# An antibody Fv interface with PqqD

## The starting design

The starting design was an antibody Fv set against a largely helical surface of coenzyme PQQ synthesis protein D (PqqD) from Sanguibacter keddieii. Every structure and reported effect came from computational prediction of the interface, not from measurement.

Target sequence: MKYILSDSVAMTRTDYGYVILDTRKSKYFQVNAVAGEMLKLLASGRCVSDVAQSVADTYDIPGTRVLRDLEALISEALGACIIEQVSE

Starting Fv: VH: EVKLVESGGGLVKPGGSLKLSCAASGFTLSSYAMSWVRQTPEKRLEWVVSIGLQGWTDYLDSVKGRFTVSRDNARNILYLQMTSLRSEDTAMYFCAREGFDFSTLTYYLDVWGAGTSVTVSS VL: DVLMTQTPLSLPVSLGDQASISCRSSQTVQDSNGDSYLDWFLQKPGQSPKLLIYKVSNRFSGVPDRFSGSGSGTDFTLKISRVEAEDLGVYYCFQDWNVPLTFGGGTKLEIK

Folding the sequences together gives this model.
């Protein structure tokens, strides 16, 4: 299962995470570093399992926690139109 | 009003089975991770199982293979199937909703039911 | 498994007093960014637990500002600046960093 950033969305790194701008809706989202990295890796075309492994390794987070966080983050990001699911 | 109502508890002998139900109202069950938490007669709280949006589950080791969490999203009901019940499973069983804030990856058990009592006794 | 130890087991107070409850985890519940995954619940007599504080110091919706949480890593504190009658009950800390998710043994806040 793969995802991409919505066409209207841009992400910018900040000192404590990322700012996500939806230019079509004129909305800002602030996310922490881990959440932003998850979104960035998803948007680079990596599959969910590869994103989970990379985040777990980088941030020293238990694998079960990363999978739960990623599942929940994908659901919220889809609902907020930050990401879109790519048909395969 | 967001609400959770548990049912299906009762008195059962060791080795027996019960199926608990948790009826959700005021929100869509499929939009949330859910947990079962039990409270022993000694008032200790013990997490039992969580179920995620995509069906991922984690169980307390002592209930693995004996308990199965499931949900019927069309009926907005969460279930806990309990088998091979033991005296140490005696508790008040609560279902709880896991709120999530994706900006900080923060979970919180924000809505609890009133619980349903399970007694496992000879 | 992460063992959560609360002290004291019972905390008698007069109304209007400050109360302080401690929770210690047997291992860190903190991620590499310094965020600790520690929550506080209040269970009033005859009721289910209710969320007070999540992620150490964030008050849940509707929780009065006389409740505050602090700490990091393995050592956490819940403070109530002026205890009211509605604050009486059993307080539990809870960690959701590692499976199995675990609660502290509880601290009963009661009138002297």

Binder residues are marked HC (heavy chain) or LC (light chain) and numbered sequentially along each chain, not by an antibody convention.

In CDR-H3, HC F100, F102 and L105 covered a mostly nonpolar patch that included target V31, V34, M38, A72, L73 and I82. HC S103 and T104 hydrogen-bonded with target N32, and HC Y107 with target R68 and D69. CDR-H2 met target R68 and E71, while the light chain reached target Y59, P62 and R65.

Each variant added one mutation to the baseline, the best design at that point.

## The CDR3 loops

With HC T104S, in CDR-H3, predicted binding was improved. Serine kept threonine's backbone hydrogen bond to target N32, and nearby HC F102 gained contact with target F29. Removing the branching methyl group may have let the loop settle more comfortably. This variant became the baseline.

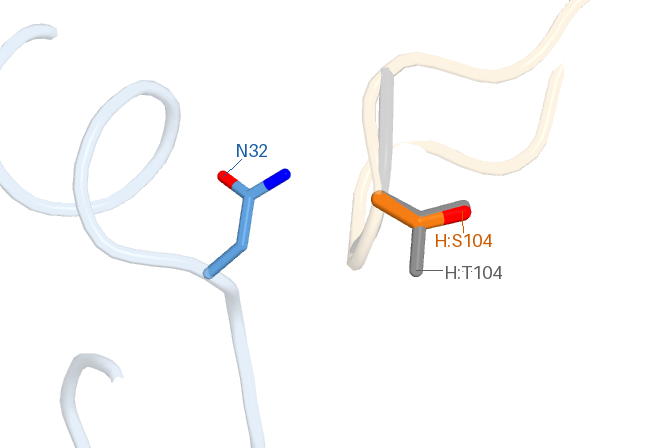
HC T104S beside target N32, with the old side chain in gray, the new one in orange and the target in blue. In every panel, a dashed line is a polar contact in that particular model; the text counts only contacts that most of the models share.

LC W97F, in CDR-L3, left predicted binding essentially unchanged. Tryptophan had rested against target P62 and R65, whereas phenylalanine lay against I61 and P62, and contacts elsewhere were both gained and lost. The smaller nonpolar ring apparently served this target loop about as well, and the baseline kept tryptophan.

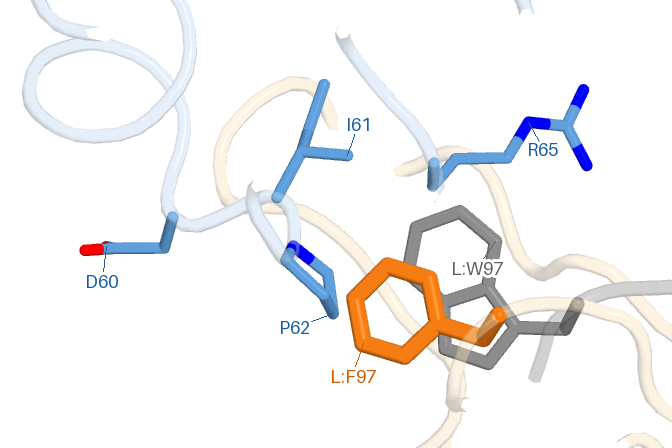
LC W97F with target D60, I61, P62 and R65.

HC F100Y, in CDR-H3, was predicted to be severely damaging and was discarded. Phenylalanine had sat against A72, L73 and E76 on a target helix. The variant could not be placed reliably, so no new contacts explained the result. One possibility was that the site lacked room or a polar partner for the added hydroxyl.

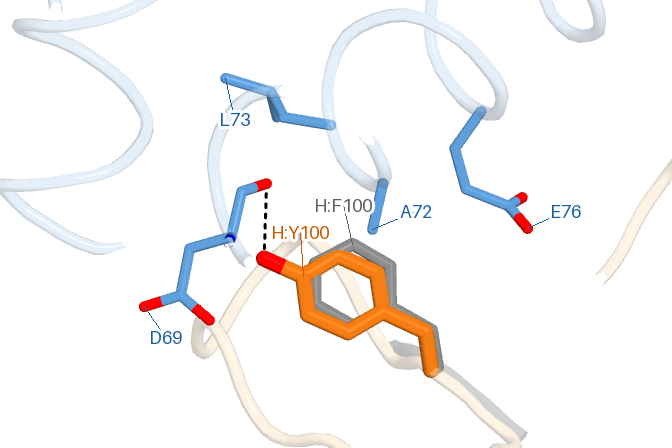
HC F100Y with target D69, A72, L73 and E76.

Computed binding also went down sharply with HC F102Y, in the same loop. Tyrosine retained the contacts with target F29, V31, E76 and I82 and added L73, but HC Y107 lost its hydrogen bond to the target D69 side chain. Placing a hydroxyl in mostly nonpolar surroundings may have cost more than the extra packing returned. Phenylalanine was retained.

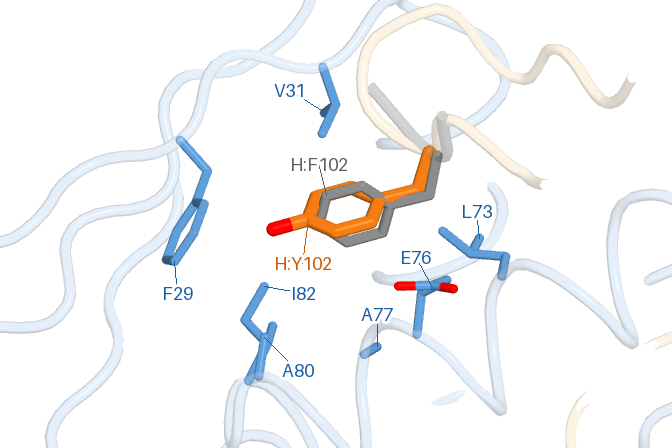
HC F102Y among target F29, V31, L73, E76 and I82.

## CDR-H2 and the target helix

HC W56L was predicted to be advantageous. In the baseline, this CDR-H2 tryptophan had leaned on target R68. Leucine instead met target L67 and E71, suggesting that a smaller aliphatic group fitted this side of the helix better. Elsewhere, HC L105 gained contacts with target R65 and D69 and LC W97 reached target I61, although HC L53 stopped packing against target E71. The mutation joined HC T104S in the baseline.

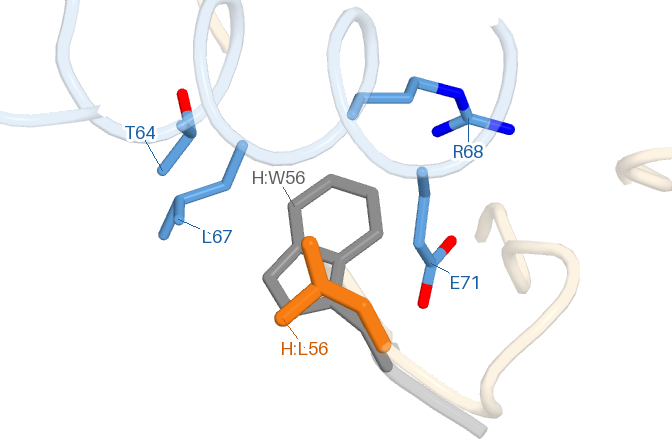
HC W56L with target T64, L67, R68 and E71.

## The light-chain loops

For LC D31N, in CDR-L1, the predicted effect was strongly negative. Aspartate had made no consistent target contact, while asparagine touched target I61, so the contacts did not account for the loss. The negative charge may have mattered for loop shape or longer-range attraction, and aspartate stayed.

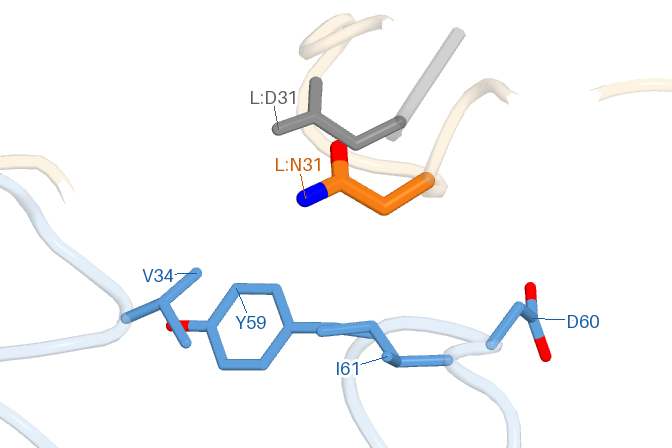
LC D31N with target V34, Y59, D60 and I61.

The opposite exchange in CDR-L3, LC N98D, reduced predicted binding and was not kept. Asparagine had only grazed target P62. Aspartate packed against it and hydrogen-bonded to target T64, but LC W97 lost contact with target R65. The new bond may not have repaid the cost of partly removing a charge from water.

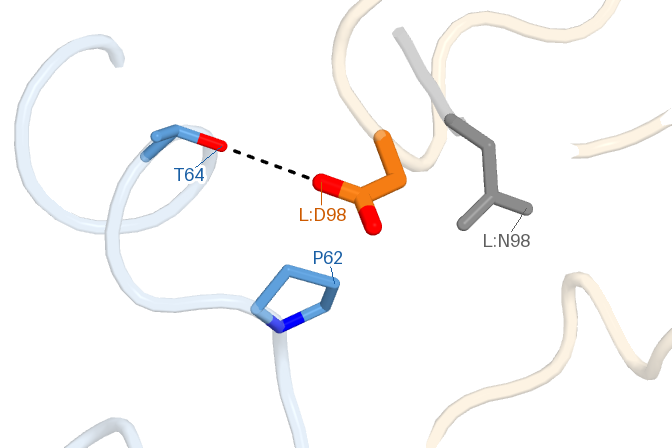
LC N98D beside target P62 and T64.

LC D96E, also in CDR-L3, greatly reduced predicted binding. Aspartate had held target R65 through both a backbone hydrogen bond and a salt bridge. Glutamate kept only the hydrogen bond, and HC L105 lost its packing against target D69. Since the charge was the same, the extra methylene probably put the carboxylate out of position. The baseline did not change.

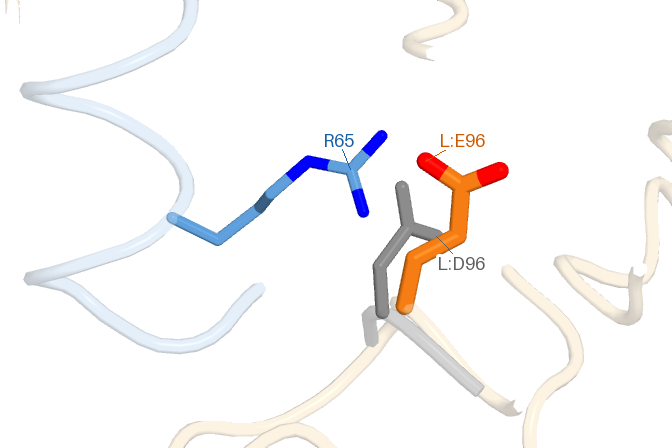
LC D96E beside target R65.

## The CDR-H3 surface

Computed binding fell steeply with HC F100M. In this baseline, phenylalanine contacted target A72 and E76, whereas methionine reached only A72. HC F102 also lost target I82, and LC W97 lost target R65, despite other light-chain gains. Together with the tyrosine variant, this suggested a preference for a flat, wholly nonpolar ring, and phenylalanine remained.

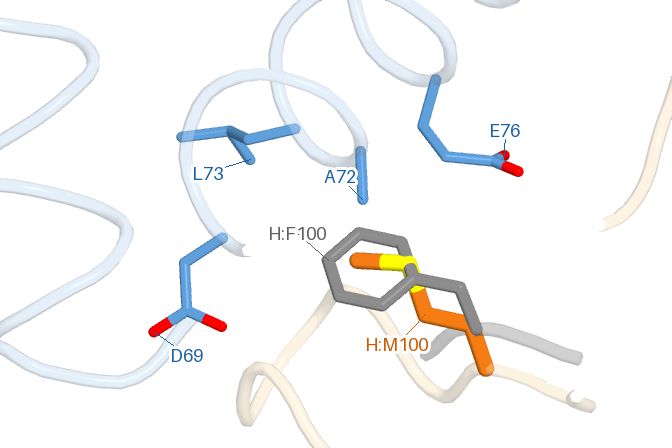
HC F100M with target D69, A72, L73 and E76.

HC T106K was predicted to be highly damaging and was dropped. Threonine had no persistent target contact, and the variant gave no dependable binding arrangement, leaving the cause uncertain. A long, positive side chain might have been repelled by target R65 or disturbed the loop between HC L105 and Y107.

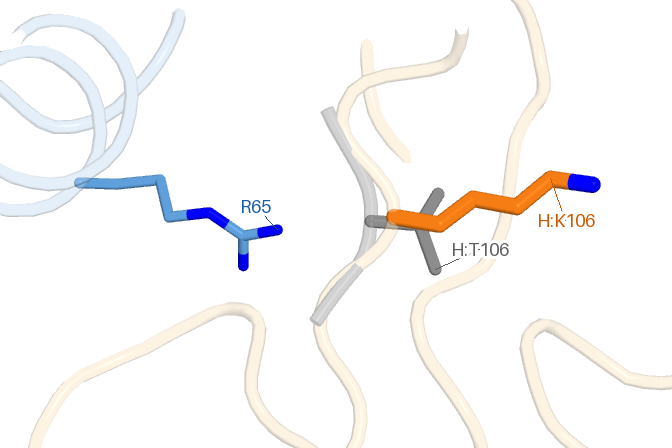
HC T106K with target R65.

## The CDR-H2 and CDR-L3 flanks

The predicted effect of HC Q54K, in CDR-H2, was negative. Lysine still lay against target E71 but lost glutamine's backbone hydrogen bond to it and formed no salt bridge in return. The salt bridge from LC D96 to target R65 also disappeared. An opposite charge near the glutamate was apparently not enough, and glutamine was kept.

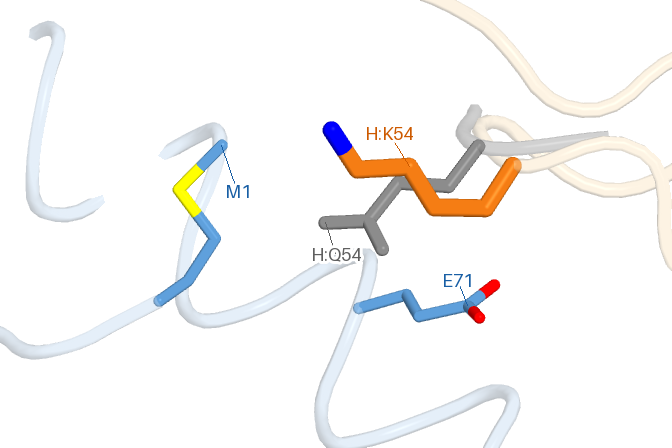
HC Q54K with target M1 and E71.

Predicted binding was reduced by LC W97Y, in CDR-L3, which was not carried forward. Tryptophan by now spanned target I61, P62 and R65. Tyrosine kept only P62 of these and added a hydrogen bond to the target D60 backbone. Because phenylalanine had been tolerated while touching target I61 but not R65, the lost I61 packing or the hydroxyl itself was the likelier cause.

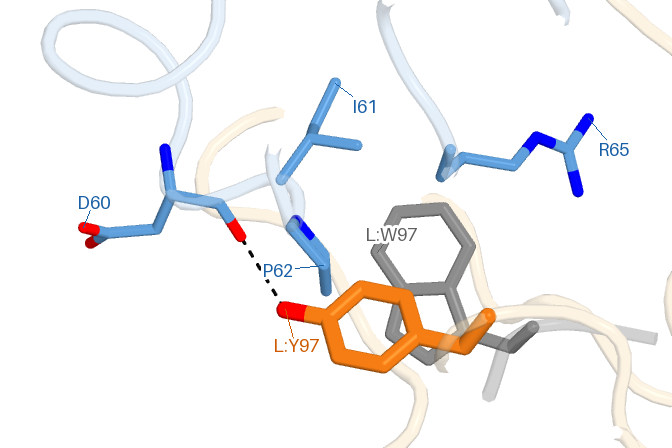
LC W97Y with target D60, I61, P62 and R65.

Computed binding went up with HC D58F, in CDR-H2. Aspartate had formed a salt bridge with target R68 in the starting design, but in the current baseline it merely brushed target T64. Phenylalanine packed against both residues. A ring can lie along a threonine methyl group and an arginine side chain, which plausibly offered more than an underused charge. The mutation entered the baseline.

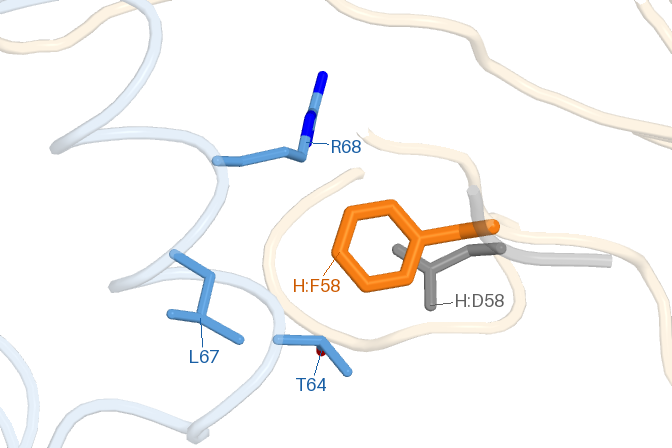
HC D58F with target T64, L67 and R68.

HC Q54L, in the same loop, was predicted to be damaging and was set aside. Leucine preserved the packing and backbone hydrogen bond with target E71, but lacked the hydrogen bond that glutamine now made to target S75. Both replacements at this position had lost a hydrogen bond, suggesting that glutamine best supported the local polar contacts.

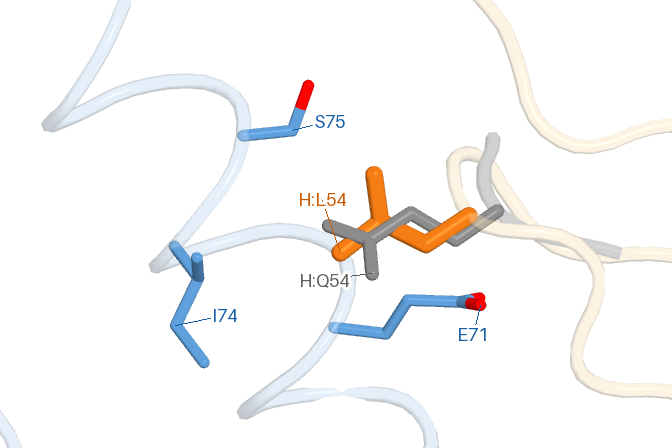
HC Q54L with target E71, I74 and S75.

When LC W97Y was repeated on the baseline containing HC D58F, its predicted effect was strongly negative. Tyrosine again traded packing against target I61 and R65 for a hydrogen bond to the target D60 backbone, while keeping P62. The contacts did not show why the penalty was larger this time. Tryptophan stayed.

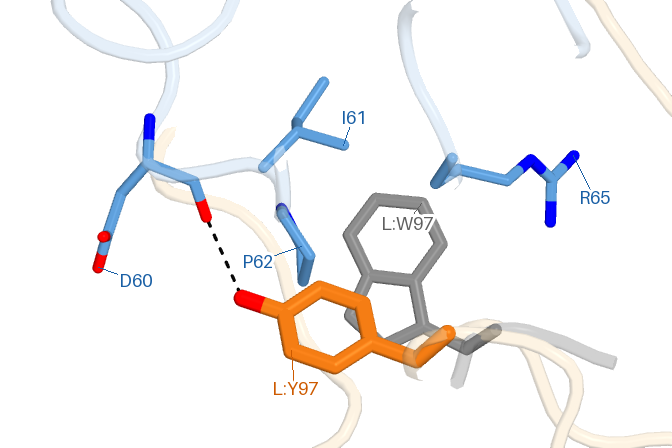
LC W97Y shown again with target D60, I61, P62 and R65.

## The whole interface

The best design combined HC T104S, W56L and D58F. Its predicted binding was greatly improved over the start, and its interface was modelled with confidence.

Final Fv: VH: EVKLVESGGGLVKPGGSLKLSCAASGFTLSSYAMSWVRQTPEKRLEWVVSIGLQGLTFYLDSVKGRFTVSRDNARNILYLQMTSLRSEDTAMYFCAREGFDFSSLTYYLDVWGAGTSVTVSS VL: DVLMTQTPLSLPVSLGDQASISCRSSQTVQDSNGDSYLDWFLQKPGQSPKLLIYKVSNRFSGVPDRFSGSGSGTDFTLKISRVEAEDLGVYYCFQDWNVPLTFGGGTKLEIK

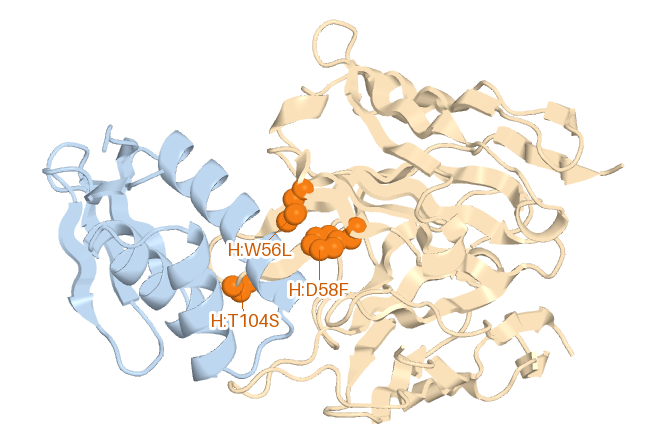
The final complex, with the target in pale blue, the binder in pale orange and the side chains changed from the start as orange spheres.

The predictions favored a nonpolar CDR-H3 core, with phenylalanine at HC 100 against target A72 and E76 and at HC 102 against target V31, L73 and I82, plus a small serine at HC 104 beside target N32. HC L105 and Y107 made extensive contacts but were never varied. Along the target helix from T64 to S75, the preferred residues were leucine at HC 56, phenylalanine at HC 58 and a hydrogen-bonding glutamine at HC 54.

Acidic partners met the target's arginines in the final model: LC D96 paired with target R65 and R68, and the unvaried HC E98 with R68. At LC 96, the shorter aspartate was favored over glutamate. Target I61 and P62 were best served by tryptophan or phenylalanine at LC 97.

The predictions disfavored tyrosine at HC 100, HC 102 and LC 97, methionine at HC 100, lysine at HC 54 or 106, leucine at HC 54, and exchanges between aspartate and asparagine at LC 31 and 98. Neither a chemically similar side chain nor an added contact ensured better predicted binding.